The target is a bacterial thioredoxin family protein.

Target sequence: MSELSLNTLEELDEVLKQDKGVLLYFSTPQCNVCKVLRPKLMQLFEEHYPEIKRYYIDTTTAVELSAQHSVFTVPTILLFLDGKEFVRKSRNFSPAELISEIRRPWEIMHS

Starting nanobody, numbered sequentially along its chain: DVQLVESGGGLVQPGGSLRLSCAASESIVSSYLMAWYRQGPGEQRELVAVIFRSGGTSYADSVKGRFTISRDNAKNMVYLLMSNLRPEDTAVYYCNRSTRGPWGQGTQVTVSS

The predicted pose of the binder on its target:
């Protein structure tokens, strides 16, 4: 897997200050649905939004980070644009619809 | 303009070790998270390791336990110690503070018997 892990709020703050687009993928090692979804989602983001930096968060070890962002179920994704939460999806969502949803806001940020 | 110069690559046998170095032209190593990336033939550049300003580190699963990122703020240097190298580690390695350039020329690591 190519995404690096974030574990602390301080690490997340550094990432959000440094990058214009950040996708957080919340999961656990025991989440089989997460394991199936993860490669599909990451391939689409690499293809459509290679400049959005992507991180993996294990909710069983990054407990404070997960709780402070109100992430209580997995899989959950959070997308940040300019350091502000823009999209939140939990459990059942369409990766393709997510890719389409991001298009216009991302283009506006890069205009 | 920040310039990044990677060095320390080379040809090594499987199981071997290399230490990569990254020199930055400005005092950015202490002010930003720093990272190593790699790009294999015909592949996209991938994030391999990161070191945060706090000193925390994070690694891709494929290199965890084998690679160690470190830095020397006084010398404005970032390092990647690679051990137990495998053919799949063959790539051009780059350091950067961001996924968007500027990028250095990189340093080639080739793992082959």

Nothing here is measured: every structure and every change in binding is a computed prediction.

## Round 1

Problem: In the binder's CDR2, F52 rests against target L6, E11 and E14, S58 touches target L4 and hydrogen-bonds to the S5 backbone, and Y59 grazes L4. Is the binder predicted to bind worse after F52→R/S58→N/Y59→E?

Solution: Yes, worse, so the starting design remains the current lead. The variant has no reliable pose. Trading an aromatic ring for a charge beside target L6 may be costly, but the three edits cannot be separated.

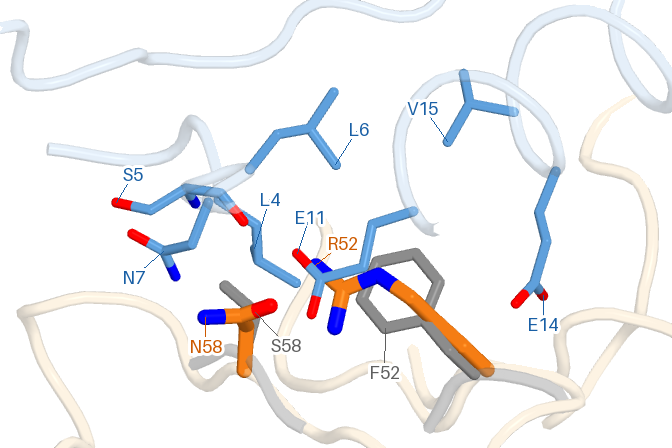
F52→R/S58→N laid onto the earlier pose near target L4, L6, E11 and E14, with old side chains gray, new ones orange and target residues blue. Here and below, any dashes link polar atoms that lie close in one sampled model; a bond that most other predictions lack is treated as absent in the text.

## Round 2

Problem: Binder L33, in CDR1, leans on target Q18 and hydrogen-bonds to it through its backbone. Is L33→S likely to reinforce the modelled interaction?

Solution: No, it is likely left as is, and the edit is not kept. Serine retains the backbone bond and adds a side-chain hydrogen bond to Q18, which may offset the lost leucine contact.

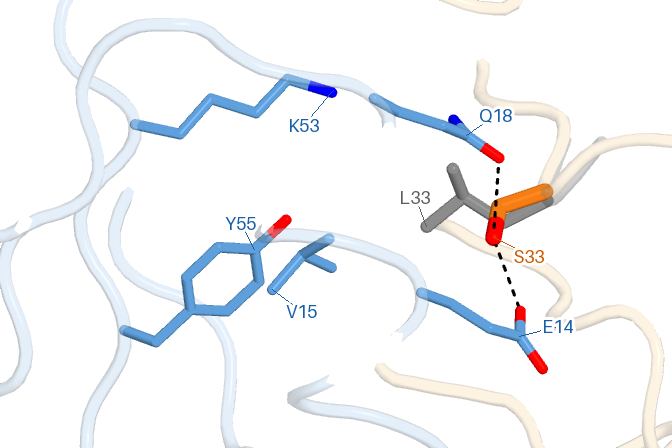
L33→S beside target E14, V15 and Q18.

## Round 3

Problem: Binder R97, in CDR3, reaches target Q18 through a backbone hydrogen bond. Would you expect R97→P to make the binder stick better?

Solution: Yes, predicted binding improves, and this becomes the current lead. The bond to Q18 survives, and binder T99 gains one to the backbone of target E51. Proline restricts backbone motion, so it may hold the loop in a useful shape.

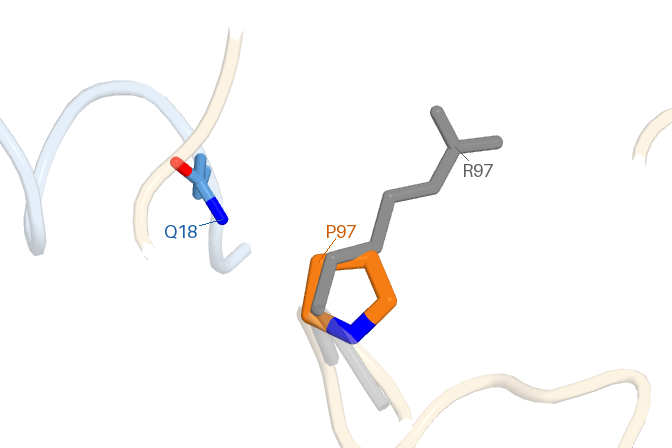
R97→P beside target Q18.

## Round 4

Problem: Binder L33 now lies against target E14, V15 and Q18, while binder Y59 skims target L4. Briefly, what does L33→E/Y59→G do to predicted binding?

Solution: It impairs it severely, leaving no dependable pose, and both edits are dropped. Glutamate may be repelled by target E14 and D19, though glycine could also loosen the binder's own strand.

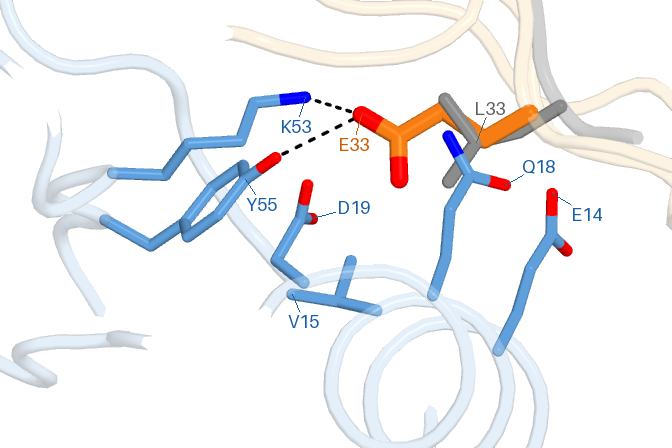
L33→E near target E14, V15, Q18 and D19.

## Round 5

Problem: Binder Y32 touches target Q18, L33 touches target E14, V15 and Q18, and T99 hydrogen-bonds to the target's E51 backbone. True or false: the Y32→F/L33→K/T99→D variant and the current lead are predicted to bind about equally?

Solution: False; the variant is predicted to bind far better and takes the lead. F32 stays against Q18. K33 keeps leucine's contacts, adding a backbone hydrogen bond to target E14 and a salt bridge to target D19.

D99 forms a salt bridge with target K53 and hydrogen-bonds to the target's K20 backbone, although it also sits near the like-charged D19. Binder framework residues Y37 and Q44 settle against target K53 and P50, respectively. The new charge pairs are a plausible reason for the gain, but this round isolates no single edit.

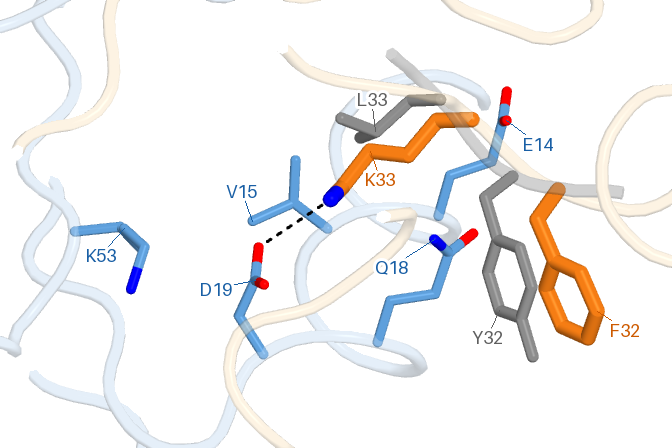
Y32→F/L33→K near target E14, V15, Q18 and D19.

## Round 6

Problem: Binder G56, in CDR2, only brushes target E11. Does G56→F leave predicted binding unchanged?

Solution: No, it goes down, and glycine stays. The ring does lie against E11, but a hydrophobic group probably makes a poor neighbour for a carboxylate that prefers water or hydrogen bonds.

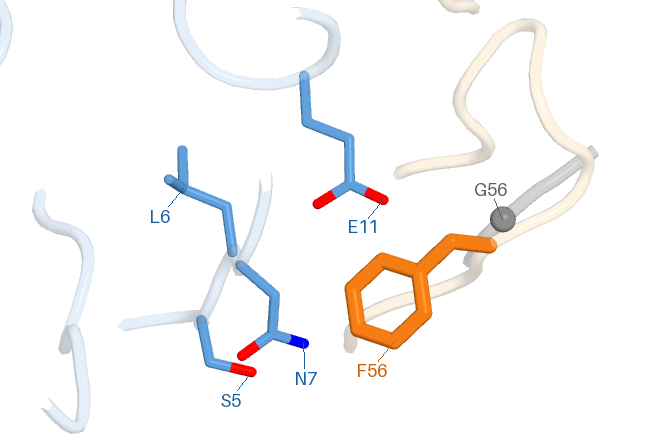
G56→F near target L6, N7 and E11.

## Round 7

Problem: Binder F32 rests against target Q18. Is the binder predicted to be worse than the current lead after F32→S?

Solution: Yes, far worse, so F32 stays. Serine hardly reaches target E14 and Q18. Binder K33 and P97 lose their backbone hydrogen bonds to Q18, and new bonds to it from binder K33 and R100 apparently fail to compensate. The ring seems to help seat Q18 between CDR1 and CDR3.

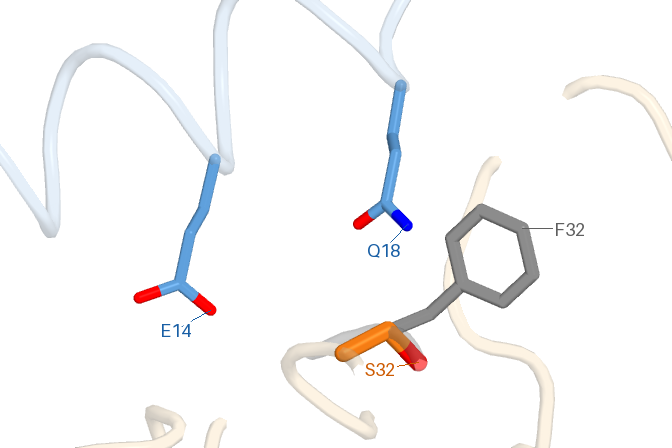
F32→S beside target E14 and Q18.

## Round 8

Problem: Binder F52 covers target L6, E11, E14 and V15. Is F52→L likely to reinforce the modelled interaction?

Solution: No, it is likely undermined badly, and the edit is discarded. With no trustworthy pose, the reason is uncertain. Leucine is also hydrophobic, which suggests that this patch needs the ring's size or flat shape as well.

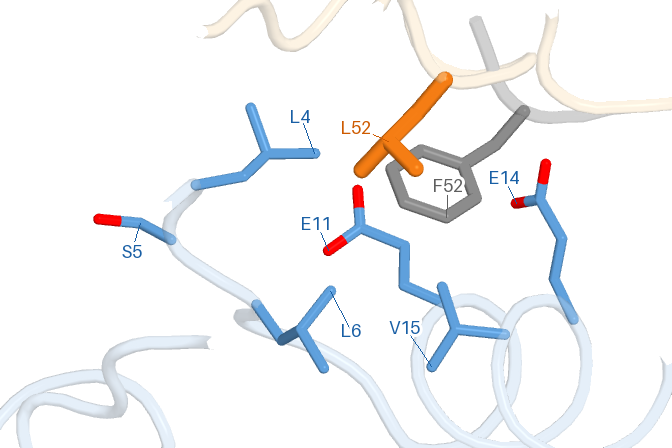
F52→L near target L6, E11, E14 and V15.

## Round 9

Problem: Binder D99 touches target D19 and K20, hydrogen-bonds to the K20 backbone and pairs with target K53. In your view, would D99→N make the modelled binder stick better?

Solution: No, predicted binding is far worse, and aspartate stays. Asparagine merely touches K53, and the salt bridge from binder R100 to target D82 also disappears. Because the two side chains are similar in shape, the negative charge appears to be what matters, despite nearby D19.

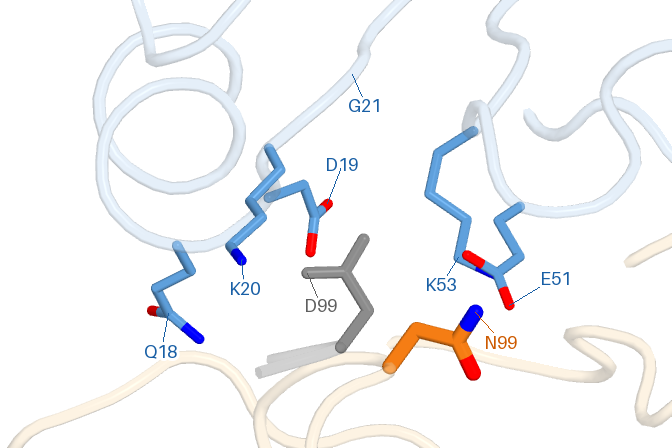
D99→N near target D19, K20 and K53.

## Round 10

Problem: Binder S58 touches target L4 and hydrogen-bonds to the target's S5 backbone. In short, how does S58→I affect predicted binding?

Solution: It impairs it greatly and is not kept. Isoleucine contacts target L4 and Y55 but cannot make the hydrogen bond. Binder V50 loses target L4 and binder F52 loses target L6, so the branched side chain may be pushing its neighbours out of place.

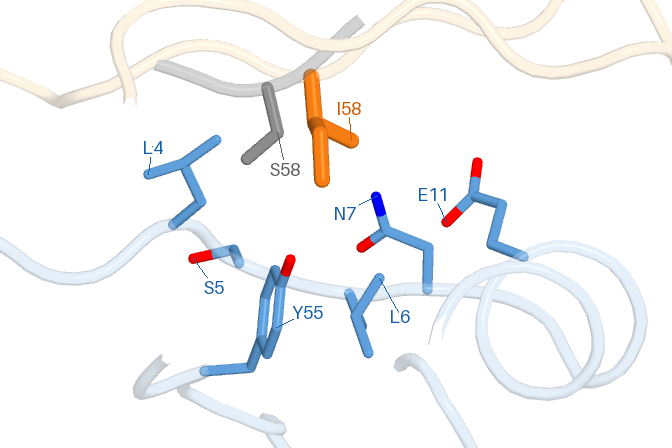
S58→I near target L4, S5, L6 and Y55.

## Round 11

Problem: Binder F52 still spans target L6, E11, E14 and V15. The claim is that the F52→D variant and the current lead have about equal predicted binding. True or false?

Solution: False; the variant fares far worse and is set aside. No credible pose emerges. Aspartate removes the ring, as leucine does, and probably adds repulsion from the two target glutamates.

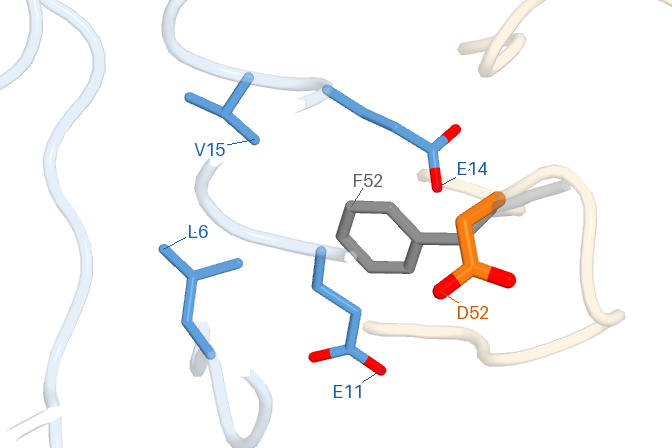
F52→D laid onto the earlier pose near target L6, E11, E14 and V15.

## Round 12

Problem: Binder G56 is just within reach of target E11, while binder R100 touches target K20 and forms a salt bridge with target D82. Does G56→N/R100→Q leave predicted binding unchanged?

Solution: Yes, roughly, and the current lead stands. N56 hydrogen-bonds to E11, while Q100 keeps the K20 contact but loses the salt bridge. A gain and a loss may cancel, or both may matter little.

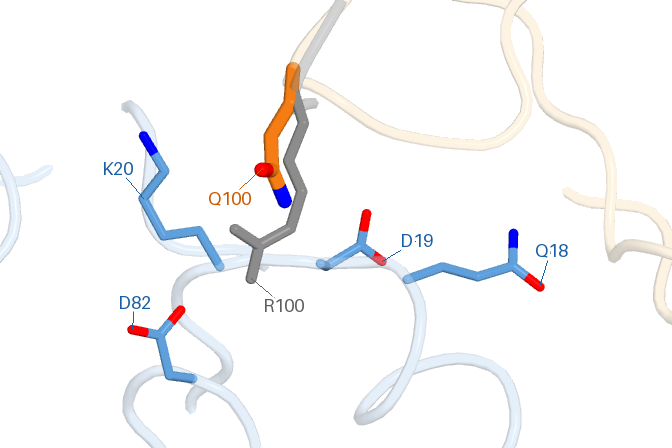
R100→Q near target Q18, D19, K20 and D82.

## Round 13

Problem: Binder R53, in CDR2, touches target E14 and hydrogen-bonds to it through its backbone, and binder G56 grazes target E11. Is predicted binding worse after R53→T/G56→S?

Solution: No, it is better, and both edits join the current lead. T53 keeps the earlier contacts and adds a side-chain hydrogen bond to E14, while S56 forms one with E11. Short hydroxyl side chains seem to suit these helix glutamates, though each edit's share is unknown.

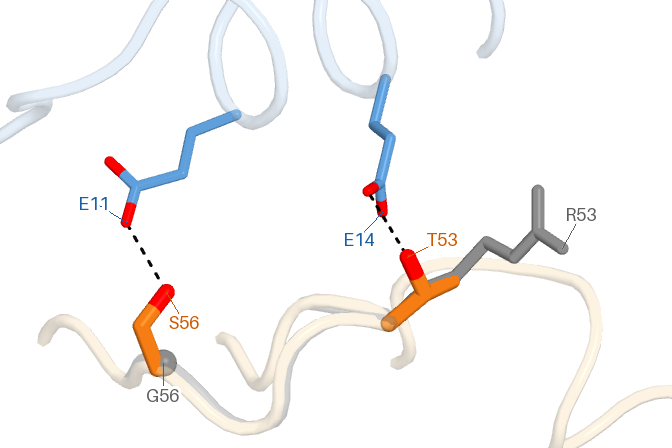
R53→T/G56→S beside target E11 and E14.

## Round 14

Problem: Binder K33 lies against target E14, V15 and Q18 and pairs with target D19, and binder P97 makes a backbone hydrogen bond to Q18. Is K33→I/P97→R likely to strengthen the modelled interaction?

Solution: No, it is likely weakened a great deal, and neither edit is kept. I33 preserves the close fit but loses the D19 salt bridge and the backbone bond to E14. R97 still bonds to Q18, yet it reverses the favourable edit of round 3. Both changes may contribute.

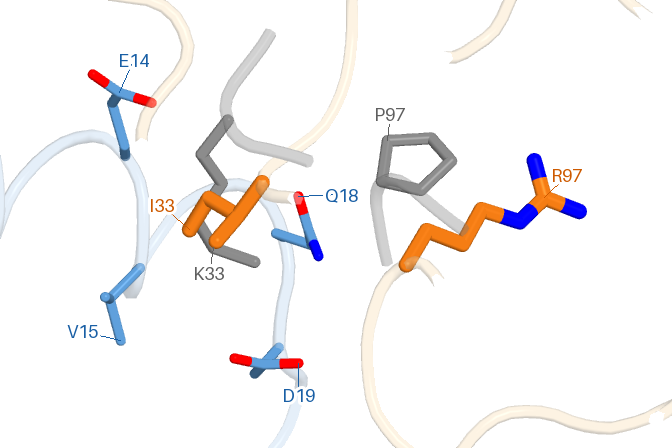
K33→I/P97→R near target E14, V15, Q18 and D19.

## Round 15

Problem: The current lead now carries T53 and S56, and its F32 still sits against target Q18. Would you expect F32→S to make this version stick better?

Solution: No, predicted binding is worse, so F32 remains. Serine again makes only faint contact, and binder K33 and P97 again lose their backbone bonds to Q18. Binder D99 gains a backbone bond to target D19, but the repeated losses support a positioning role for the ring.

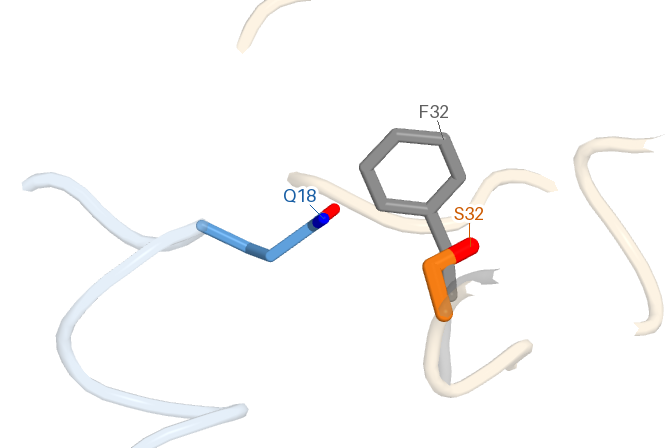
F32→S beside target Q18.

## Round 16

Problem: Binder F52 covers target L6, E11, E14 and V15, S56 hydrogen-bonds to target E11, and Y59 skims target E3 and L4. Briefly, what is predicted for F52→I/S56→G/Y59→F?

Solution: Binding is greatly impaired, and the edits are dropped. The pose shifts, bringing binder L47 and S58 onto target M1 and leaving all three new residues with only glancing contacts. Binder K33 no longer rests against target E14. Losing the ring at 52 is a likely cause given rounds 8 and 11, though it is not isolated here.

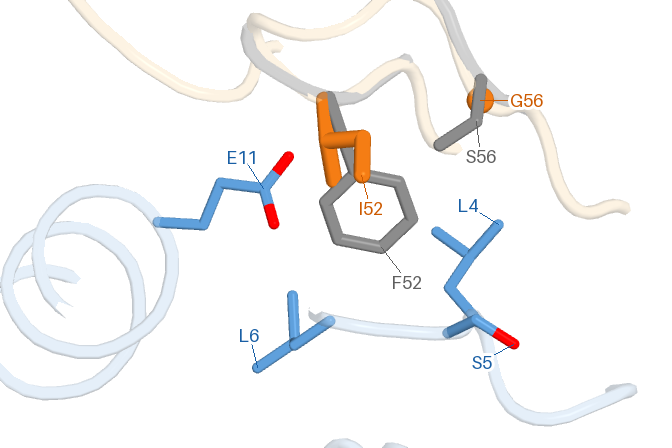
F52→I/S56→G near target L4, S5, L6 and E11, with the old binder laid onto the new pose.

## Round 17

Problem: Binder S98, in CDR3, touches target Q18. True or false: the S98→G variant and the current lead are predicted to bind about equally?

Solution: False; the variant is predicted to bind better and becomes the current lead. Glycine itself makes little contact, but binder D99 gains a backbone-to-backbone hydrogen bond with Q18. Binder R100 now touches Q18 and bonds to the target's K17 backbone. Removing the side chain probably lets the loop settle closer.

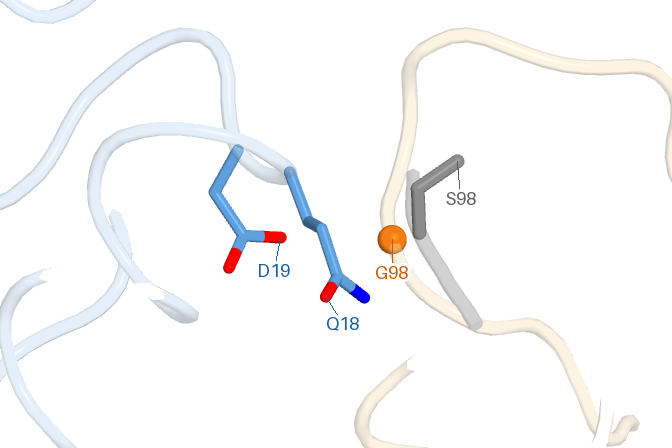
S98→G beside target Q18 and D19.

## What this target wants

The best design overall carries Y32→F/L33→K/R53→T/G56→S/R97→P/S98→G/T99→D. It has a confidently modelled interface and is predicted to bind far better than the starting nanobody.

Final sequence: DVQLVESGGGLVQPGGSLRLSCAASESIVSSFKMAWYRQGPGEQRELVAVIFTSGSTSYADSVKGRFTISRDNAKNMVYLLMSNLRPEDTAVYYCNPGDRGPWGQGTQVTVSS

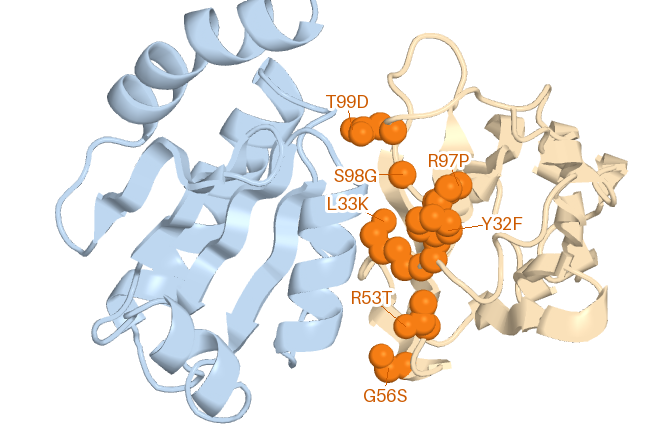
The final complex, with the target pale blue, the binder pale orange and side chains that differ from the start as orange spheres.

The predictions favor a binder that grips the target helix from E11 to Q18 and the loop after it. Binder F52 covers target L6, E11, E14 and V15, while binder F32 rests against target Q18, and both positions appear to need their rings. Around F52, the favored side chains are small and polar: binder T53 for target E14, S56 for target E11 and S58 for the target's S5 backbone.

Beyond the helix, the predictions favor complementary charges. Binder D99 pairs with target K53, and binder K33 with target D19, although the lysine is never tested alone. The bridge from binder R100 to target D82 is less clearly needed. In CDR3, P97 and G98 seem to help by shaping the backbone around target Q18.

The predictions argue against replacing the ring at binder position 52, shrinking 32 to serine, neutralizing 99, or putting bulky hydrophobic groups at 56 or 58. More tentatively, they also disfavor an acidic side chain at 33.